# A nanobody against ribosomal protein L11

A lysine projects from an exposed β-strand of the target, where a binder can meet both its long hydrocarbon stem and its charged tip. The target is 50S ribosomal protein L11 from Nephromyces sp. ex Molgula occidentalis.

Target sequence: MLKKIIKKIKIQLPSSKAIPNSFLGSILGPYGINIIKFCQEYNNLTKSFLNLQIPVVAIIYSDKSYELKLKTPTLSSLINNYSEGINKKNLYKENLYKIINLKQKEFPLLSFNKIKNHICKSAQSLGVYCSI

Starting nanobody: QVQLVESGGGLVQAGDSLRLACAASGIPVSSISVGWFRQAPGKEREYIARIQIFDDSTYYADSVKGRYTISRDNAKNTAYLQMNSLKPEDTANYYCAALREYSTATHEQGWDYWGQGTQVTVSS

A model of the two together, with the target as the first chain:
Amino acid sequence: MLKKIIKKIKIQLPSSKAIPNSFLGSILGPYGINIIKFCQEYNNLTKSFLNLQIPVVAIIYSDKSYELKLKTPTLSSLINNYSEGINKKNLYKENLYKIINLKQKEFPLLSFNKIKNHICKSAQSLGVYCSI
Amino acid sequence: QVQLVESGGGLVQAGDSLRLACAASGIPVSSISVGWFRQAPGKEREYIARIQIFDDSTYYADSVKGRYTISRDNAKNTAYLQMNSLKPEDTANYYCAALREYSTATHEQGWDYWGQGTQVTVSS
């Protein structure tokens, strides 16, 4: 028999530093998911990122198995992580391009300039000045 | 729109090698995770291999591990499945599938885009 999807859970977790806590227990526990193993798997999948927030969709199946889909880190966490200068108010060209290249993979049909403009508009809302 | 087209199937003998191709259009192959499934007559689709978006990490099912290799060629916008030491039990319709996310999905319902399939027949 084909496994049925019984729930899709959308959560946002810190990269490489998810901990088994009461929040995850209340969300995943009713489905019989081992929270310790869940955190270990997620932390291993995101070990290359530091200090970022990752949108995660957990797909839960009828046999109590689950699968993960991970999106790129949130734009606000990327901007805050890559901002530099006095009081972290500046997003310089090199780091701006790193964020653009990462988001381009998620939005491959948008132009480079459209992605850049969106990132810089979001940075302004966070009090961060984009270089050029 | 994302479209996937498989090719390279055919009739081969046990022990032979075969390379399947999955040509992507509407999206760069570098912007998707690509998976391969197969379906033998009268059976459910079996997840056999994946290459992930972002880091190109790979997975292989135990039934094909060591014999199959998944790869991608960004210049040709195509993913490949190299199949070596083929056995009659590898006879199936082979499908490529894609996601726009990094995913641990192994069930067909977790995959968003599908090709129409290419038949591989391995005679003894």

Numbering runs sequentially along each chain, without an antibody scheme. The nanobody's CDR3 loop lies along target residues Glu67 to Leu70, which include that lysine, Lys69. CDR1 reaches the target's Pro108, and CDR2 its Thr72 and Lys105.

All structures and outcomes here are computed predictions, not measurements. Every substitution is in the nanobody, and each mutant is made from and compared with the current lead, the best design so far.

## 1. Position 104

Alanine in place of Thr104 is predicted to impair binding severely. This CDR3 threonine rests against the target's Leu45 and hydrogen-bonds to the backbone of Leu68. The mutant has no reliable pose, perhaps because a lone methyl group offers too little packing and no hydrogen bond.

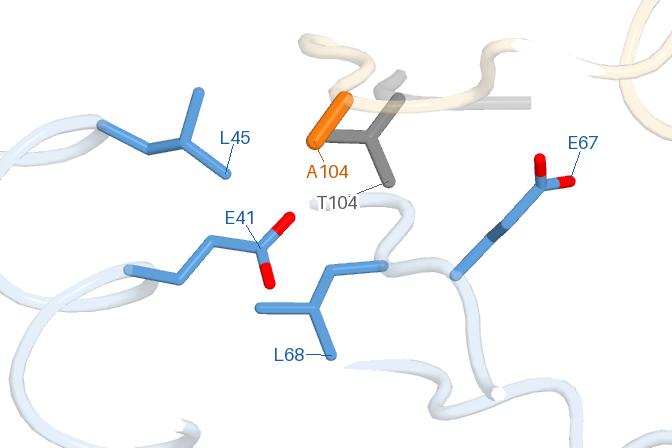
Alanine in place of Thr104 near target Leu45 and Leu68, with the old side chain gray, the new one orange and target residues blue. Dashes in these pictures mark polar contacts in a single prediction; the text goes by what most predictions agree on, which may be fewer bonds.

## 2. Positions 107 and 110

With arginine in place of His107 and asparagine in place of Gly110, both in CDR3, the modelled interaction gets weaker. Histidine hydrogen-bonds to the target's Lys3, whereas arginine puts a like charge beside it and loses contact with Glu67. Asn110 adds hydrogen bonds to target Tyr61 and Glu67, but the nanobody's Asp112 loses its salt bridge to Lys69. This mutant alone cannot separate the two effects.

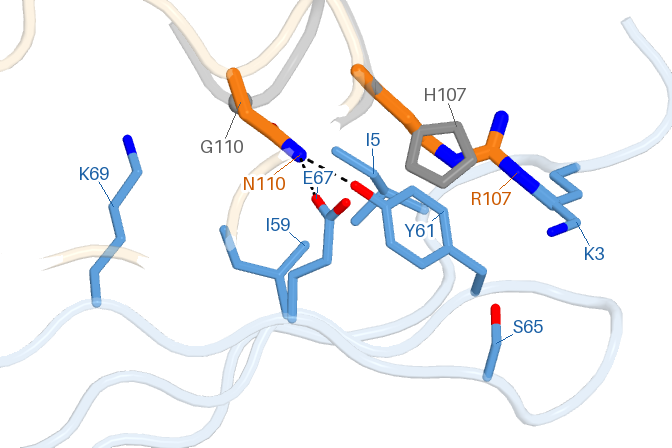
Arginine in place of His107 and asparagine in place of Gly110, near target Lys3, Tyr61, Glu67 and Lys69.

## 3. Positions 27 and 112

Leucine in place of Ile27 and glycine in place of Asp112 give a poorer predicted binder. In CDR1, isoleucine only grazes the target's Pro108, while leucine settles against Pro108 and Leu109. In CDR3, glycine gives up the salt bridge to target Lys69. The nanobody's Glu101 takes it over, but Leu99 and Gly110 lose their contacts with that lysine, which may outweigh the added packing.

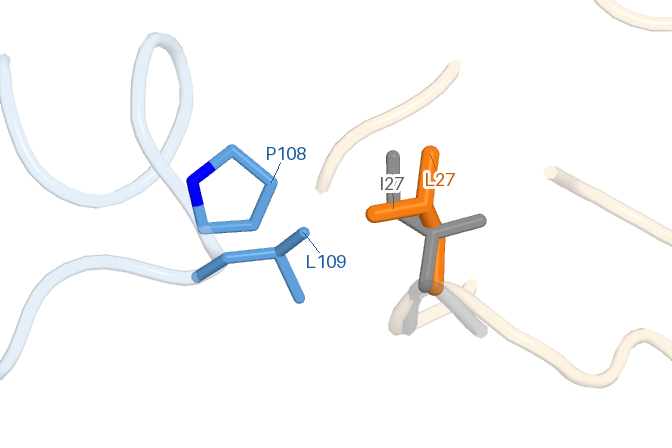
Leucine in place of Ile27, beside target Pro108 and Leu109.

## 4. Positions 31 and 103

A mutant with glutamine in place of Ser31 and phenylalanine in place of Ser103 is expected to be a far weaker binder, and no dependable pose emerges. Ser31 in CDR1 touches the target's Pro108, while Ser103 in CDR3 lies against Lys69 and hydrogen-bonds to the Leu68 backbone. Either larger side chain could disturb the fit.

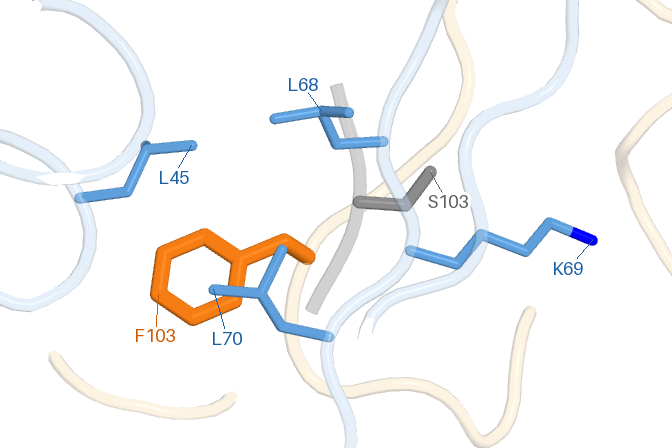
Phenylalanine in place of Ser103, laid onto the earlier design's pose near target Leu68 and Lys69.

## 5. Positions 31 and 109

Glycine in place of Ser31, with serine in place of Gln109, makes the modelled interaction much weaker and leaves the pose uncertain. The CDR3 glutamine spans the target's Leu2 and Ile5 and hydrogen-bonds to the Lys3 backbone. Serine may be too short for this, though the change at 31 could also contribute.

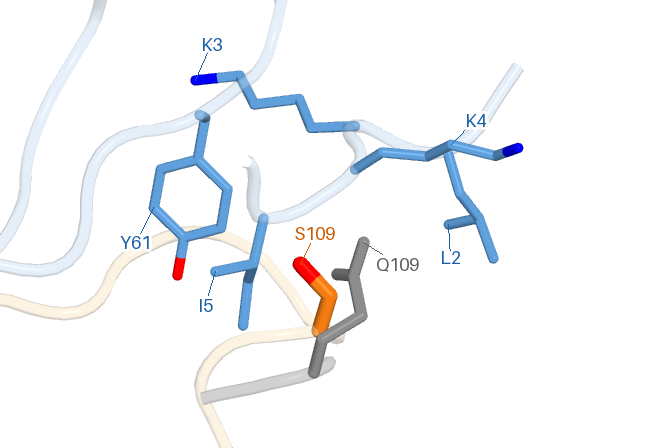
Serine in place of Gln109, near target Leu2, Lys3 and Ile5.

## 6. Position 26

Tryptophan in place of Gly26 leaves predicted binding essentially unchanged. The CDR1 glycine has no stable contact, and the large ring merely brushes the target's Leu109, so the position seems peripheral.

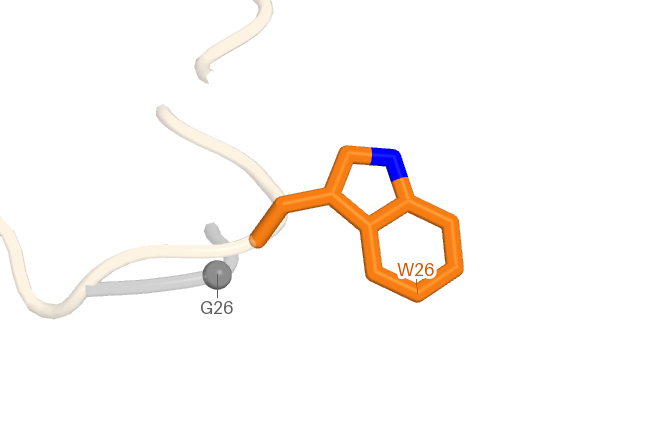
Tryptophan in place of Gly26, with no target residue close enough to draw.

## 7. Position 107

With arginine in place of His107 on its own, the nanobody is predicted to bind more tightly. Arginine keeps histidine's packing against target Lys3, Tyr61 and Glu67. It trades the hydrogen bond to Lys3 for a salt bridge to Asp63 and a hydrogen bond to Ser65, probably thanks to its reach and charge. This suggests that Asn110 is the liability in mutant 2. The mutant becomes the current lead.

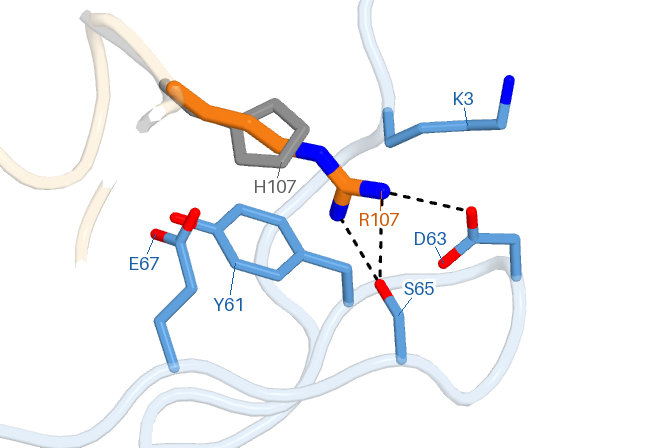
Arginine in place of His107, among target Lys3, Tyr61, Asp63, Ser65 and Glu67.

## 8. Position 32

Leucine in place of Ile32 is predicted to improve binding. Neither residue makes a lasting target contact, so the interface does not explain the gain, although an effect on the shape of CDR1 is possible. Leu32 joins Arg107 in the current lead.

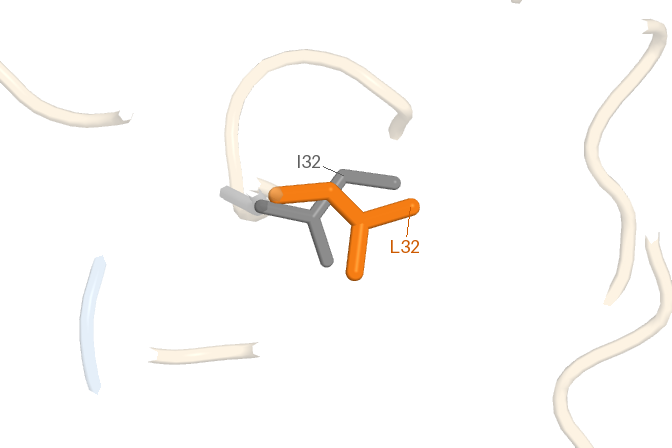
Leucine in place of Ile32, with no target residue near enough to draw.

## 9. Positions 27 and 104

Tryptophan in place of Ile27 and arginine in place of Thr104 produce a better predicted binder. Tryptophan's broad ring extends the packing from target Pro108 to Leu109. Arginine gives up threonine's hydrogen bonds to Leu68, but stays against Leu45 and hydrogen-bonds to the target's Asn44. The nanobody's Ser30 also gains a backbone hydrogen bond to target Lys105, and its Glu101 gains packing on Leu70 and a salt bridge to Lys71. The credit cannot be divided, and both substitutions are carried forward.

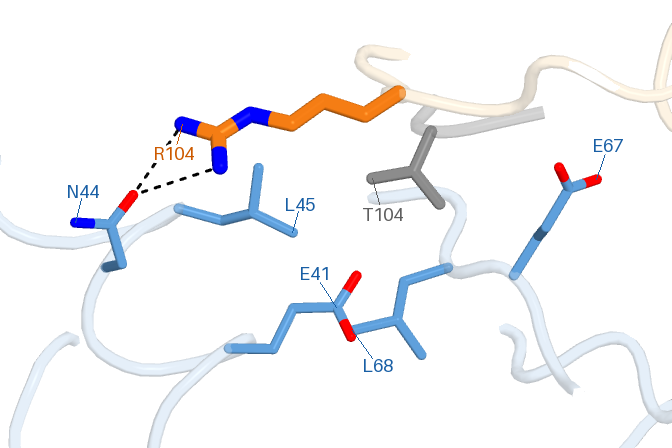
Arginine in place of Thr104, near target Asn44, Leu45 and Leu68.

## 10. Position 106

Asparagine in place of Thr106 is expected to make a weaker binder. This CDR3 threonine hydrogen-bonds to the target's Glu67 through both backbone and side chain. Asparagine keeps only the backbone bond, suggesting that the hydroxyl is better placed than an amide.

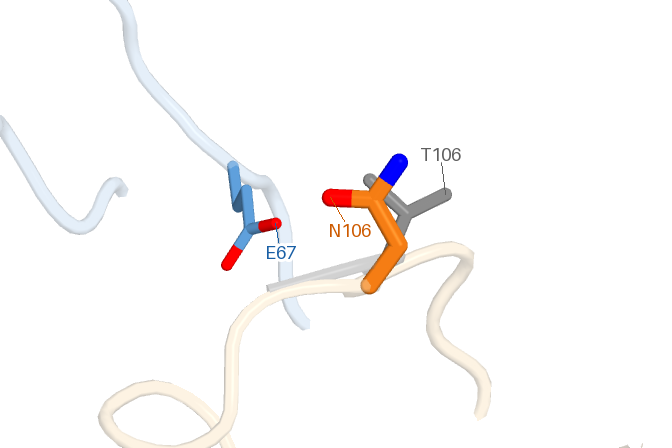
Asparagine in place of Thr106, beside target Glu67.

## 11. Position 110

Lysine in place of Gly110 is predicted to impair binding greatly, leaving no trustworthy pose. The glycine's backbone hydrogen-bonds to the target's Lys69. Together with mutant 2, this suggests that a side chain here disturbs the loop, and a positive one may also repel Lys69.

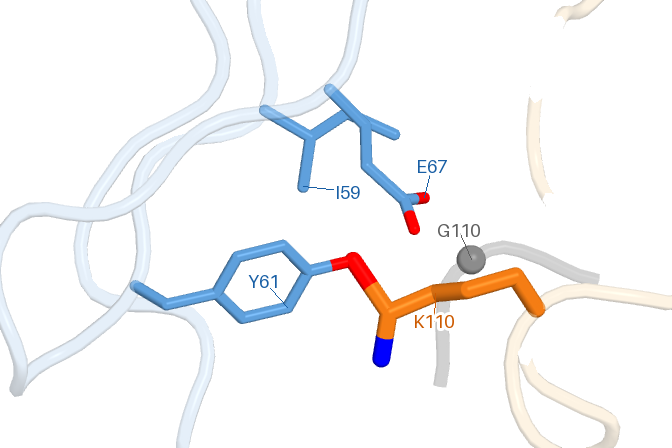
Lysine in place of Gly110, near target Ile59, Tyr61 and Glu67.

## 12. Positions 101 and 103

With methionine in place of Glu101 and tryptophan in place of Ser103, the nanobody is predicted to bind far more weakly. The pose shifts. Methionine cannot keep the salt bridge to target Lys71 and touches Phe107 instead. Tryptophan leaves serine's spot by Leu68 for the target's Phe49, Leu70, Lys71 and Thr72, and the nanobody's Tyr102 loses its backbone pairing with Leu70. The new contacts apparently cannot make up for the original alignment.

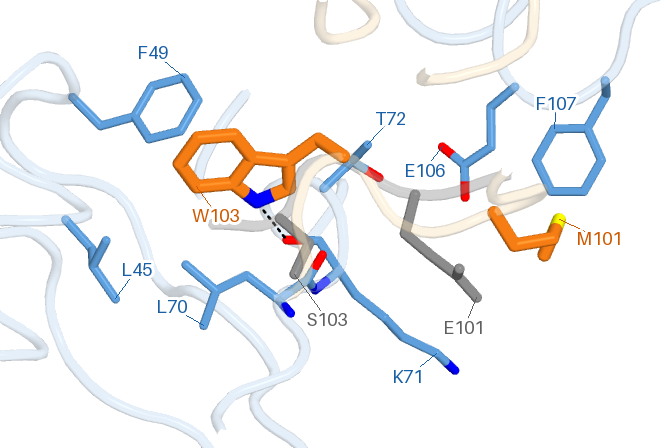
Tryptophan in place of Ser103 and methionine in place of Glu101 near target Phe49, Leu70, Lys71 and Phe107, with the old binder laid onto the new pose.

## 13. Position 53

Proline in place of Ile53 gives a much poorer predicted binder. The isoleucine only skims the target's Lys105, and proline has no stable contact. Losses appear elsewhere, as the nanobody's Ser30, Phe54 and Arg104 part from target Lys105, Leu102 and Asn44, respectively. Proline's constrained backbone may distort CDR2 and unsettle the neighboring loops.

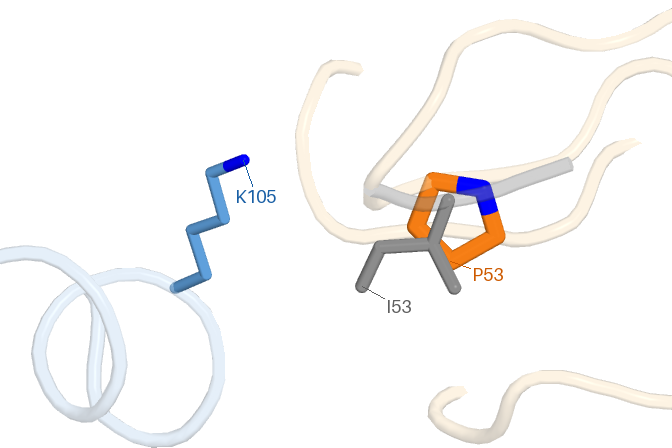
Proline in place of Ile53, near target Lys105.

## 14. Position 54

Tryptophan in place of Phe54 makes no appreciable difference to the modelled interaction. Both CDR2 rings lie against target Thr72 and Lys105. Tryptophan adds Phe49, Leu70 and Lys71 but leaves Leu102, and the nanobody's Ser30 loses its bond to Lys105. Gains and losses seem to cancel, and the current lead keeps phenylalanine.

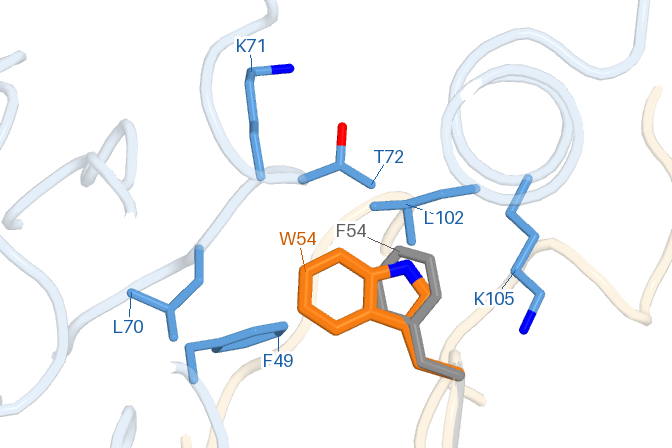
Tryptophan in place of Phe54, among target Phe49, Leu70, Lys71, Thr72, Leu102 and Lys105.

## 15. Positions 104 and 105

The modelled interaction gets far weaker with aspartate in place of Arg104 and proline in place of Ala105, and the pose is unresolved. The original pair contacts target Asn44, Leu45 and Glu67. Aspartate is poorly suited to covering a leucine and could repel Glu67, while proline could bend CDR3. Either may be responsible.

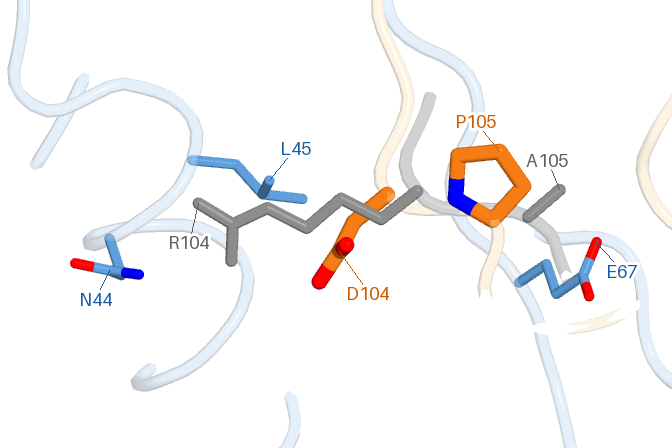
Aspartate in place of Arg104 and proline in place of Ala105, near target Asn44, Leu45 and Glu67.

## 16. Position 103

Aspartate in place of Ser103 is expected to make a much weaker binder, with no credible pose. Although the target's Lys69 is close, a carboxylate cannot donate a hydrogen bond to the Leu68 backbone as serine can. Nor can the rings in mutants 4 and 12, so this spot probably needs a small donor.

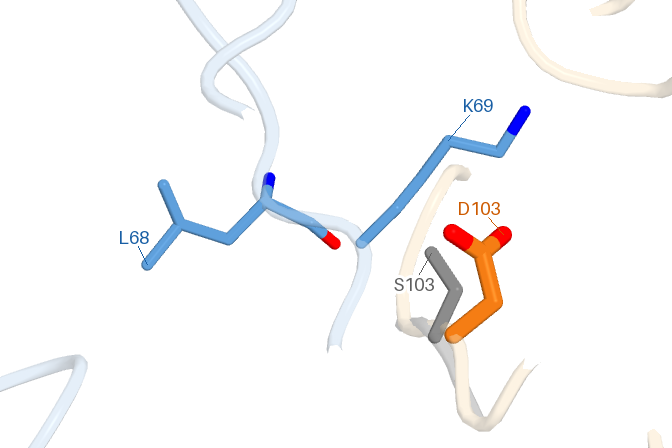
Aspartate in place of Ser103, beside target Leu68 and Lys69.

## 17. Positions 99 and 102

Histidine in place of Leu99 and serine in place of Tyr102, both in CDR3, are predicted to impair binding sharply. Histidine still lies against the target's Lys69, with which the nanobody's Glu101 gains a salt bridge. Serine retains the backbone bond to target Leu70 but loses tyrosine's packing on it. That lost cover is a plausible cause, though neither substitution is tried alone.

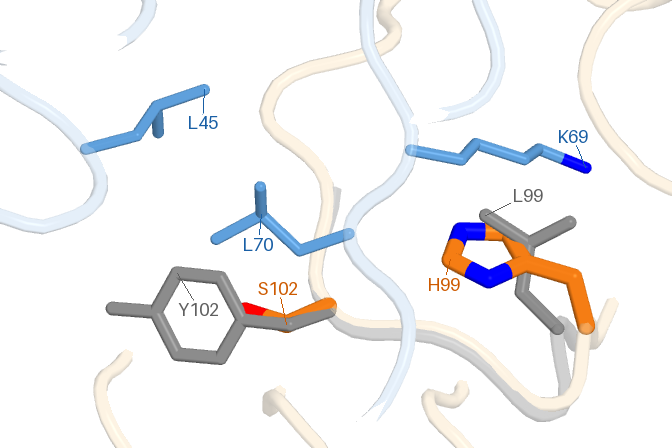
Serine in place of Tyr102 and histidine in place of Leu99, near target Leu45, Lys69 and Leu70.

## The resulting design

The best design is mutant 9, carrying Trp27, Leu32, Arg104 and Arg107. It has a confidently modelled interface and is predicted to bind far more tightly than the starting nanobody.

Final sequence: QVQLVESGGGLVQAGDSLRLACAASGWPVSSLSVGWFRQAPGKEREYIARIQIFDDSTYYADSVKGRYTISRDNAKNTAYLQMNSLKPEDTANYYCAALREYSRATREQGWDYWGQGTQVTVSS

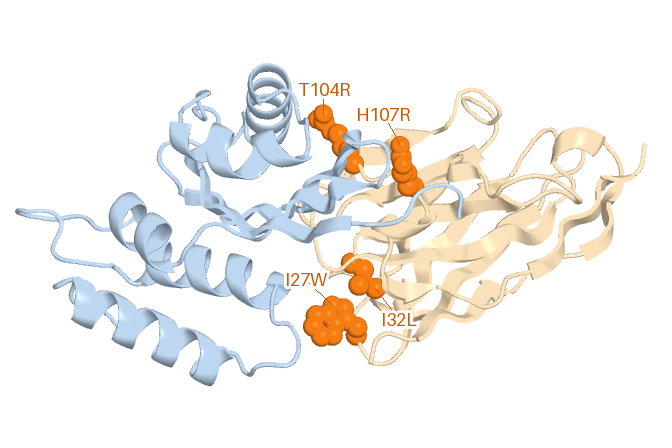
The whole final complex, with the target pale blue, the nanobody pale orange and side chains that differ from the start as orange spheres.

## What this target wants

The predictions favor a CDR3 that closely follows the target's Glu67–Leu70 strand. That means small hydroxyl side chains at nanobody positions 103 and 106, glycine at 110 and, less certainly, an aromatic ring at 102. Acidic residues at 101 and 112 complement target Lys71 and Lys69. Arginine at 107 reaches target Asp63, while 104 appears to need a side chain that both covers Leu45 and donates a hydrogen bond.

Outside CDR3, the predictions accept either phenylalanine or tryptophan at 54 and prefer leucine to isoleucine at 32. Tryptophan at 27 fits over target Pro108 and Leu109, though its separate contribution is unknown.

They disfavor proline at 53, aspartate at 103, alanine at 104, asparagine at 106 and lysine at 110. Paired substitutions also argue against bulk at 103 and shortening Gln109. Extra contacts are a poor guide when they cost CDR3 its alignment with the strand.